# Mutations at the interface between a nanobody and a flatworm SCP domain protein

The surface this nanobody covers is a largely nonpolar patch of an SCP domain-containing protein from a flatworm (Platyhelminthes). It spans helices, strands and neighboring loops, and includes a few polar and charged side chains. All structures here are modeled, so every effect on binding is a prediction, not a measurement.

Target sequence: MPDLIWDINLAAKAQAWANRCPNGHDPDEARLTPPYKWVGQNWAVDADVAKAVRGWFDEYKNYDYQSNYCRAGMCGHYTQMVWATTTHLGCGVAACKYRGFDVANLVCNYGPGGNYEGKRPY

Starting nanobody (VHH, 118 residues): QVQLQESGGGLVQAGGSLRLSCAGSGRLSDSLGVAWFRQAPGKEREFVSSIFWDNGVKVYRDSVKGRFTIARDNAANAVYLQMNSLKPEDTAVYYCAAYGRRSLQPYWGQGTQVTVSS

This is the structural model for those sequences.
Amino acid sequence: MPDLIWDINLAAKAQAWANRCPNGHDPDEARLTPPYKWVGQNWAVDADVAKAVRGWFDEYKNYDYQSNYCRAGMCGHYTQMVWATTTHLGCGVAACKYRGFDVANLVCNYGPGGNYEGKRPY
Amino acid sequence: QVQLQESGGGLVQAGGSLRLSCAGSGRLSDSLGVAWFRQAPGKEREFVSSIFWDNGVKVYRDSVKGRFTIARDNAANAVYLQMNSLKPEDTAVYYCAAYGRRSLQPYWGQGTQVTVSS
Repeated sequence: MPDLIWDINLAAKAQAWANRCPNGHDPDEARLTPPYKWVGQNWAVDADVAKAVRGWFDEYKNYDYQSNYCRAGMCGHYTQMVWATTTHLGCGVAACKYRGFDVANLVCNYGPGGNYEGKRPY
Repeated sequence: QVQLQESGGGLVQAGGSLRLSCAGSGRLSDSLGVAWFRQAPGKEREFVSSIFWDNGVKVYRDSVKGRFTIARDNAANAVYLQMNSLKPEDTAVYYCAAYGRRSLQPYWGQGTQVTVSS
């Protein structure tokens, strides 16, 4: 799997969303970034960014490639991370308060986005 | 891939100060950010502080907030951790890590020992 290329325009939109200290994704249309027709997103909060990203990747444990099925919980962070036609990403990070604790609010936008219904990531 | 080298560790009495440095062989600004972790014997490695390169945003573990300060120096290609009011519980090997923008995986340094005596 080739490494993704950093895209400053994806990052700028990711940063704008992260700055709001959100508790979830922005609307799909709000993160559209030319030239991409679709932009995927992963979002998390943690003091430790590496732990957050590991949590996204660890969803592979619930993903069954043969059936293209998520056995439990959620697999979409993992499948977006490994989506074969995605070529670029950009991330933003903000310092936020969550339940009284200082955390990093991490938003990563992916272009072209993945996770098309019915399609496998690779 | 950035290679990281920590320095500035040592033995210090409680209440004292140390400044740790993290230097990269490649540009640290190519990373999303740099973080410090620490590991005491028999314990899991724990997050201490991070700084993100593009916007200077800083995050601290609650137990060090107000005592430790993280800073970046773009010209020196380095990140620093100023540790004040050190306590014996701060004794650990301190590691710096850079987060790759593409992989989001950390690249680890070798670690530097900090020992705080009572």

Numbering is sequential along each chain and follows no antibody scheme. Target residues are labeled as such; all others belong to the binder.

In the starting model, CDR1 and CDR2 meet the target's strands around Val93, while CDR3 reaches the target's helical Val49, Ala50 and Val53 and its loop residues Leu4 and Trp6. Framework residues also take part. Each design is made from, and compared with, the best design so far, initially the starting nanobody.

1. With isoleucine in place of Arg101 and valine in place of Leu104, both in CDR3, predicted affinity falls sharply. Arg101 originally lies against target Trp6, and Leu104 against target Val53 and Cys91. Arginine's flat, charged tip suits an aromatic ring, and valine has less reach than leucine, so either mutation could be responsible. The mutant cannot be placed reliably on the target, leaving its contacts unknown.

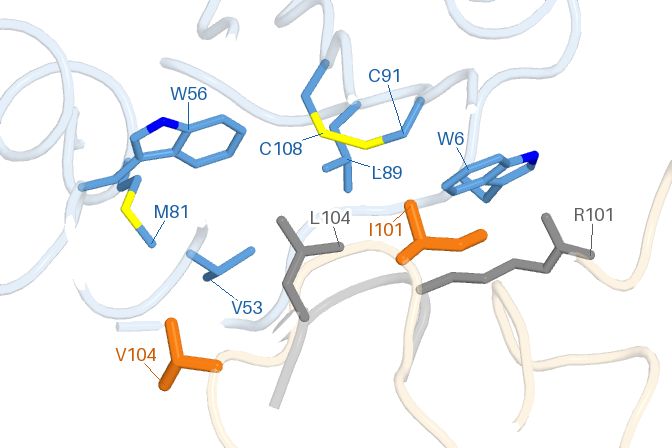
Ile101 and Val104 overlaid on the earlier pose near target Trp6, Val53 and Cys91, with old side chains gray, new ones orange and target residues blue. Each close-up shows one of several predicted models, with close polar atoms joined by dashes; the description keeps to bonds found in a majority of the models.

2. This design has glycine in place of Leu32, tryptophan in place of Lys58, histidine in place of Arg101 and glutamine in place of Arg102. Computed binding goes far down, and no dependable binding position emerges. Glycine removes the CDR1 side chain that covers target Val93, and Arg102's hydrogen bond to the backbone of target Leu4 is put at risk. Lys58, in CDR2, only grazes target Ala95. The four effects cannot be separated.

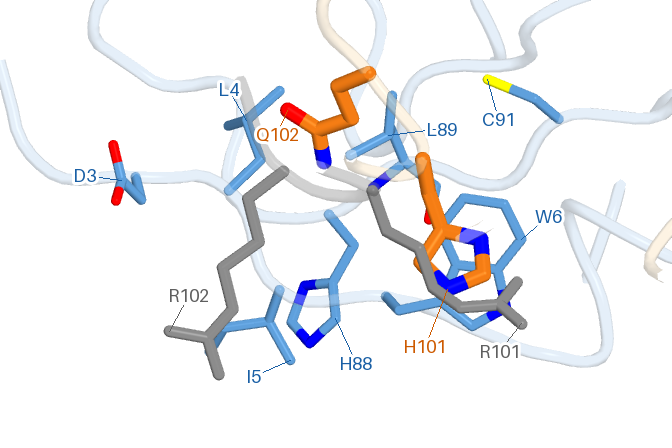
His101 and Gln102 overlaid on the earlier pose beside target Leu4, Ile5 and Trp6.

3. Lysine in place of Leu32, together with isoleucine in place of Leu104, is predicted to be severely damaging. Both leucines meet nonpolar target side chains, and the mutant's placement is uncertain. A charge beside target Val93 may be costly, while isoleucine, which branches nearer the backbone, may fit target Val53 and Cys91 differently.

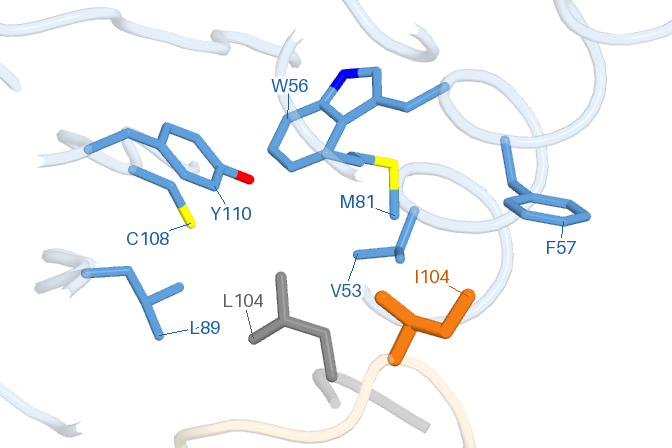
Ile104 overlaid on the earlier pose near target Val53, Trp56 and Met81.

4. Tryptophan in place of Arg102 is predicted to destabilize the complex greatly. Arginine both touches target Leu4 and hydrogen-bonds to its backbone. This single mutation leaves no trustworthy model of the complex, perhaps because a broad, rigid ring cannot fit where the flexible chain lies.

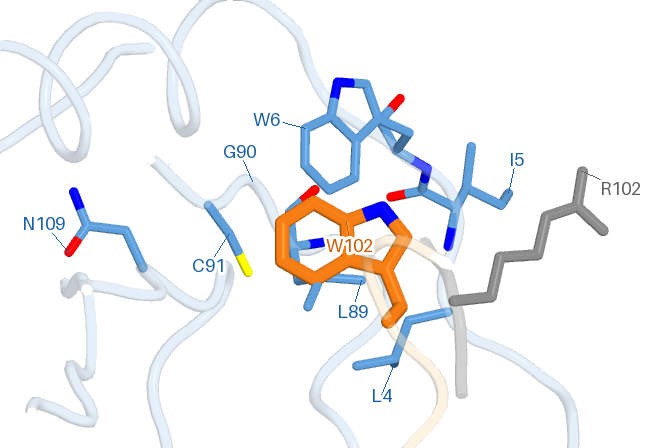
Trp102 overlaid on the earlier pose near target Leu4, Trp6 and Leu89.

5. Predicted affinity is much lower with arginine in place of Tyr99. This CDR3 tyrosine rests against target Val49 and Ala50, neither of which has a side chain able to pair with a charge. Although the mutant's position is unresolved, the result suggests that this spot prefers an uncharged, hydrophobic partner.

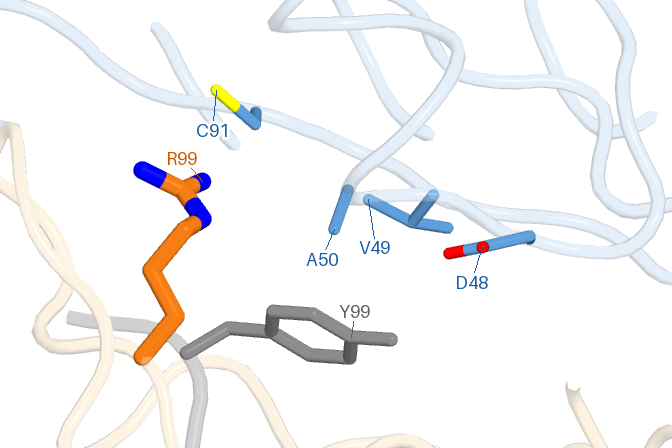
Arg99 overlaid on the earlier pose beside target Asp48, Val49 and Ala50.

6. When alanine stands in place of Leu32, computed binding goes down steeply, and the nanobody no longer docks convincingly. Alanine keeps the nonpolar character but probably lacks the reach to cover target Val93. Because nothing else changes, this design shows that the prediction depends on the side chain at position 32.

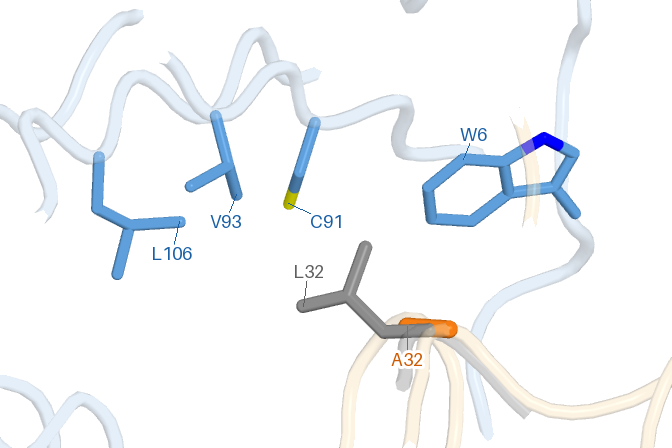
Ala32 overlaid on the earlier pose near target Cys91, Val93 and Leu106.

7. Arginine in place of Tyr99, combined with methionine in place of Leu104, is predicted to be highly damaging. No reliable arrangement shows whether flexible methionine keeps leucine's contacts with target Val53 and Cys91. Arg99 alone causes a large loss in design 5, so we learn only that methionine does not rescue it.

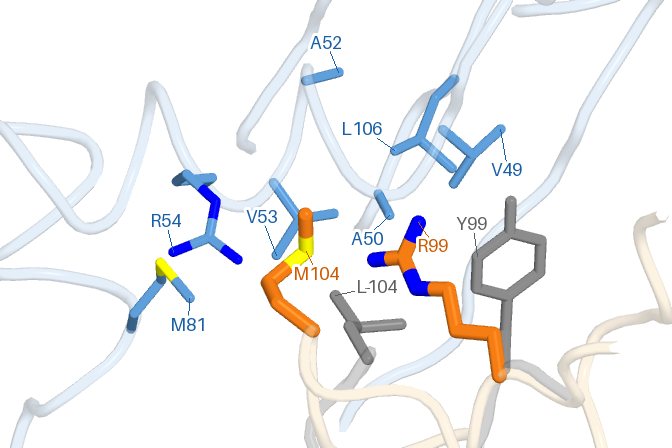
Arg99 and Met104 overlaid on the earlier pose near target Val49, Ala50, Val53 and Met81.

8. With isoleucine in place of Val59 and glutamine in place of Arg102, predicted affinity falls a long way. Val59, in CDR2, sits against target Ala47, Val103 and Ala104, and isoleucine enlarges it by one carbon. Glutamine is polar and shorter than arginine, and may not reproduce its contacts with target Leu4. Lacking a credible model, this design cannot tell us which mutation matters.

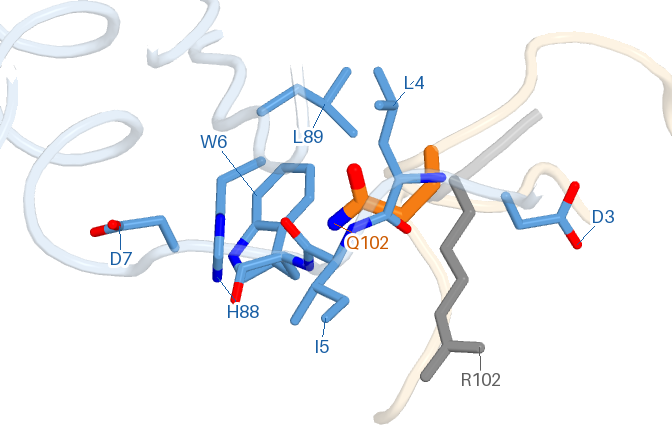
Gln102 overlaid on the earlier pose beside target Leu4, Ile5 and Trp6.

9. Phenylalanine in place of Leu32 and proline in place of Arg101 are together predicted to destabilize the complex severely. The ring may crowd target Val93, while proline removes the long side chain lying on target Trp6 and constrains the CDR3 backbone. Both explanations are tentative, since the binding position is poorly defined.

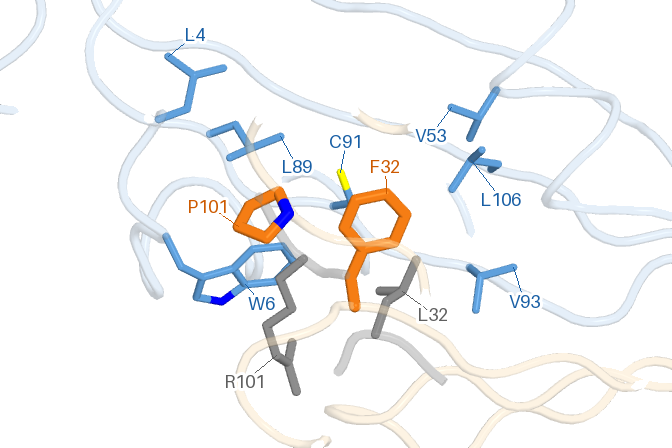
Phe32 and Pro101 with target Trp6, Cys91 and Val93.

10. Here the binder has phenylalanine in place of Asp54, isoleucine in place of Val57, leucine in place of Tyr99 and leucine in place of Arg101. Predicted affinity is far lower, with no settled docking position. In CDR2, Asp54 has no lasting target contact and Val57 meets target Ala94 and Ala95; the CDR3 pair meets target Val49, Ala50 and Trp6. Adding hydrophobic residues is evidently not enough, and the starting nanobody remains the best design so far.

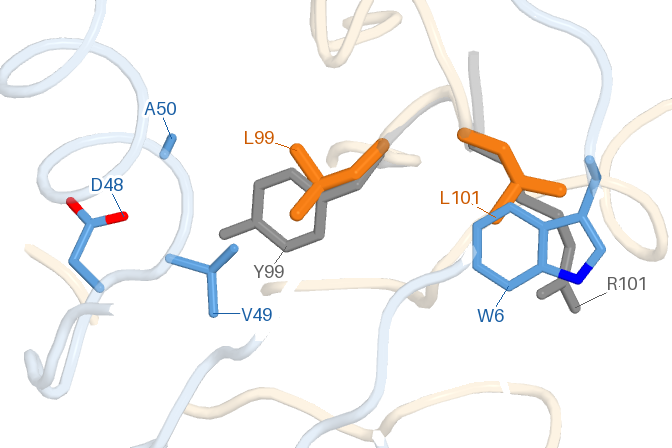
Leu99 and Leu101 overlaid on the earlier pose near target Trp6, Val49 and Ala50.

11. With isoleucine in place of Val59, predicted affinity rises. Isoleucine keeps valine's contacts with target Ala47, Val103 and Ala104 and also reaches target Ala95, suggesting that the extra carbon fills spare room. Framework Asp62 also no longer sits close to the like charge of target Asp102. This becomes the best design so far, and Ile59 is carried forward. The result also points to Gln102 as the source of the loss in design 8.

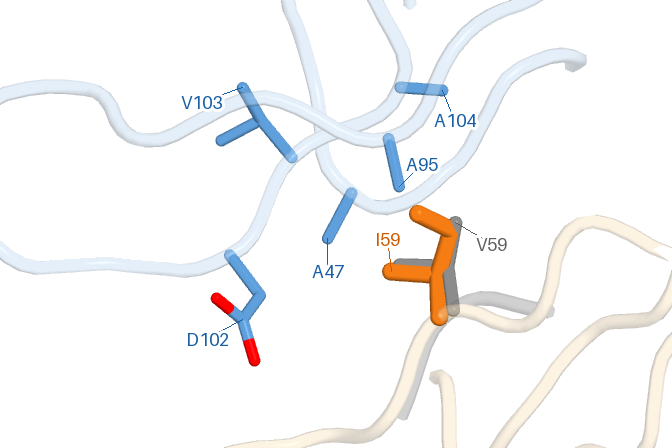
Ile59 with target Ala47, Ala95, Val103 and Ala104.

12. Computed binding goes down heavily with tyrosine in place of Phe52, histidine in place of Lys58, isoleucine in place of Arg101 and lysine in place of Arg102. Phe52, in CDR2, nestles against target Val49 and Val93, where an added hydroxyl might lack a partner. The arginines meeting target Trp6 and Leu4 change too, as does the marginal Lys58. The complex is too uncertain to single out a cause.

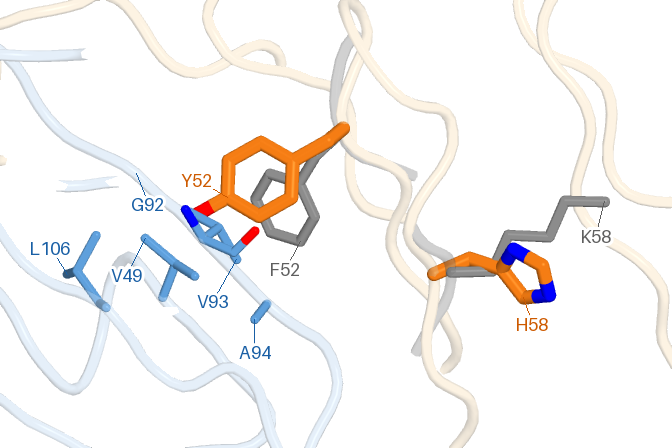
Tyr52 and His58 overlaid on the earlier pose near target Val49, Val93 and Ala94.

13. Predicted affinity is much lower with phenylalanine in place of Leu104 and valine in place of Pro106, both in CDR3. Phenylalanine keeps target Val53, gives up target Cys91 and gains target Trp56, Met81 and Cys108. Valine only brushes target Ala50, against which proline rests. Elsewhere, Ile59 loses target Val103, and Asp62 again approaches target Asp102. These shifts may offset the ring's new contacts, but do not clearly explain so large a loss.

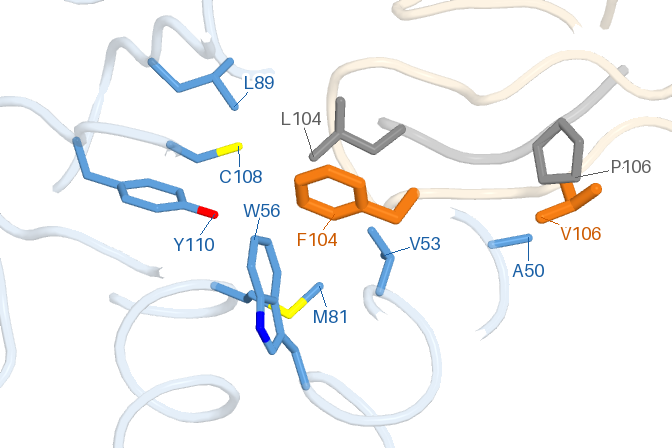
Phe104 and Val106 with target Ala50, Val53, Trp56, Met81 and Cys108.

14. This design has threonine in place of Asn55, valine in place of Ile59, leucine in place of Tyr99 and proline in place of Arg101. The set is predicted to be very damaging, and gives no reliable complex. Asn55, in CDR2, hydrogen-bonds to target Gln15 and the backbone of target Val93, which the shorter threonine may be unable to do. Val59 reverses the mutation of design 11, and the CDR3 mutations add further unknowns.

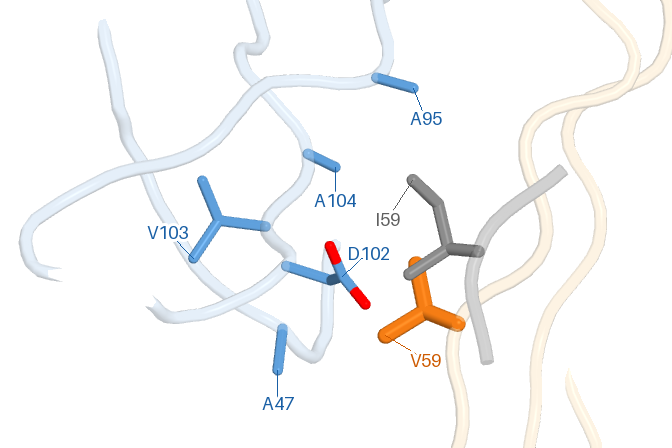
Val59 with target Ala47, Ala95, Val103 and Ala104.

15. With just leucine in place of Tyr99 and proline in place of Arg101, predicted affinity again falls sharply. The mutant's position is undetermined, so the CDR2 mutations of design 14 are not needed for such a loss. Leucine could plausibly suit target Val49 and Ala50, whereas proline offers target Trp6 little of arginine's surface. Neither mutation is tested alone.

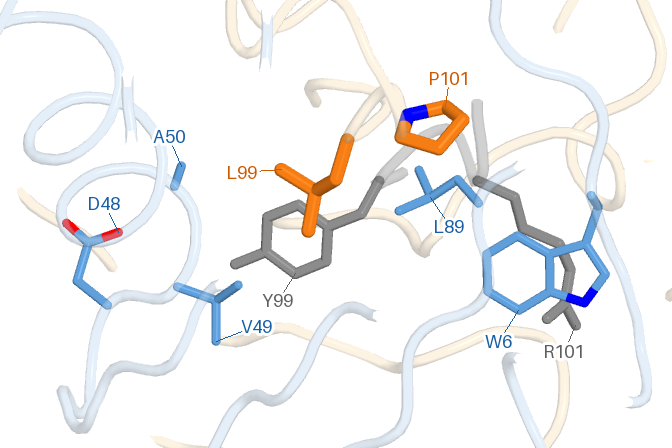
Leu99 and Pro101 with target Trp6, Val49 and Ala50.

16. Leucine in place of Tyr99, paired with valine in place of Arg102, is predicted to be advantageous. Leucine keeps tyrosine's contacts with target Val49 and Ala50. Valine touches target Leu4, as arginine does, and adds target Trp6, so a compact nonpolar group seems to suit this loop. The gain comes although Pro106 leaves target Ala50 and Asp62 returns near target Asp102. The two mutations share the credit and are carried forward in the new best design so far. Leu99's presence here casts suspicion on Pro101 in design 15.

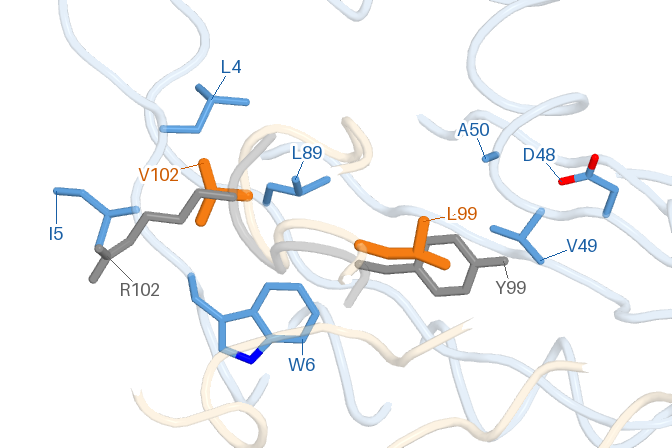
Leu99 and Val102 with target Leu4, Trp6, Val49 and Ala50.

17. With leucine in place of Trp53, aspartate in place of Gly100, phenylalanine in place of Leu104 and valine in place of Pro106, computed binding goes up. Phenylalanine retains target Val53 and Cys91 and trades target Leu89 for target Trp56 and Met81, plausibly filling this hydrophobic site more fully. Valine grazes target Ala50, which proline no longer steadily touches. Binder positions 53 (CDR2) and 100 (CDR3) make no lasting target contact before or after. The same Phe104 and Val106 lower predicted affinity in design 13, so their effect appears to depend on the residues at binder positions 53, 99, 100 or 102, perhaps through loop shape. All four mutations are kept.

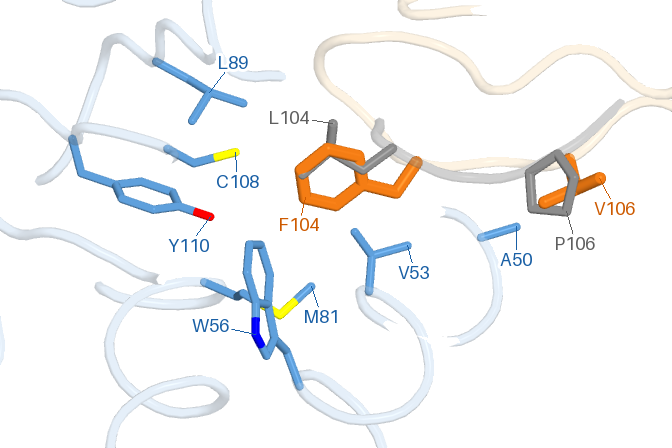
Phe104 and Val106 with target Ala50, Val53, Trp56, Met81 and Leu89.

Design 17 is the best overall, with a confidently modeled interface and a predicted affinity far above that of the starting nanobody. It carries Leu53, Ile59, Leu99, Asp100, Val102, Phe104 and Val106.

Final sequence: QVQLQESGGGLVQAGGSLRLSCAGSGRLSDSLGVAWFRQAPGKEREFVSSIFLDNGVKIYRDSVKGRFTIARDNAANAVYLQMNSLKPEDTAVYYCAALDRVSFQVYWGQGTQVTVSS

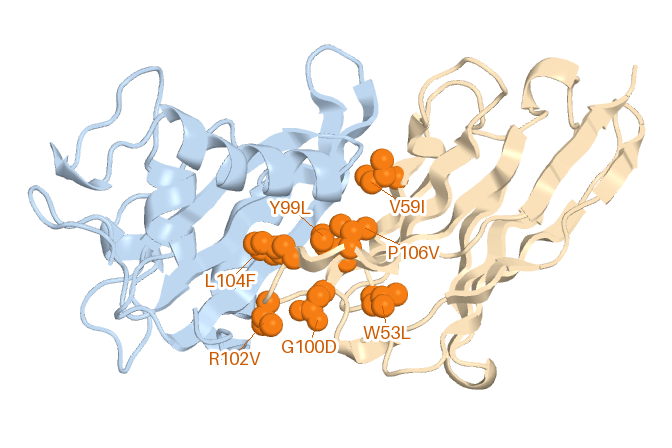
The whole final complex, with the target pale blue, the binder pale orange and the side chains that differ from the start as orange spheres.

The predictions favor nonpolar side chains sized to each part of this surface. Along the target's strands, that means Leu32 and Phe52 at target Val93, Val57 at target Ala94 and Ala95, and Ile59 at target Ala95, Val103 and Ala104. Framework Phe37 and Phe47 cover target Asp48. Asn55 supplies hydrogen bonds to target Gln15 and the Val93 backbone, and Lys65 forms a salt bridge with target Asp102, though neither is tested alone.

In CDR3, the models favor Arg101 against target Trp6 and a small hydrophobic residue at 102, where valine finally meets target Leu4, Trp6 and Leu89. Position 104 carries leucine or, with suitable accompanying mutations, phenylalanine against target Val53 and its neighbors. Position 99 accepts tyrosine or leucine, although leucine is not among the final model's main contacts.

The predictions argue most clearly against shrinking Leu32, placing arginine at 99, and placing tryptophan or glutamine at 102. Every design that replaces Arg101 also loses predicted affinity, though always alongside other mutations, so keeping that arginine is the cautious choice.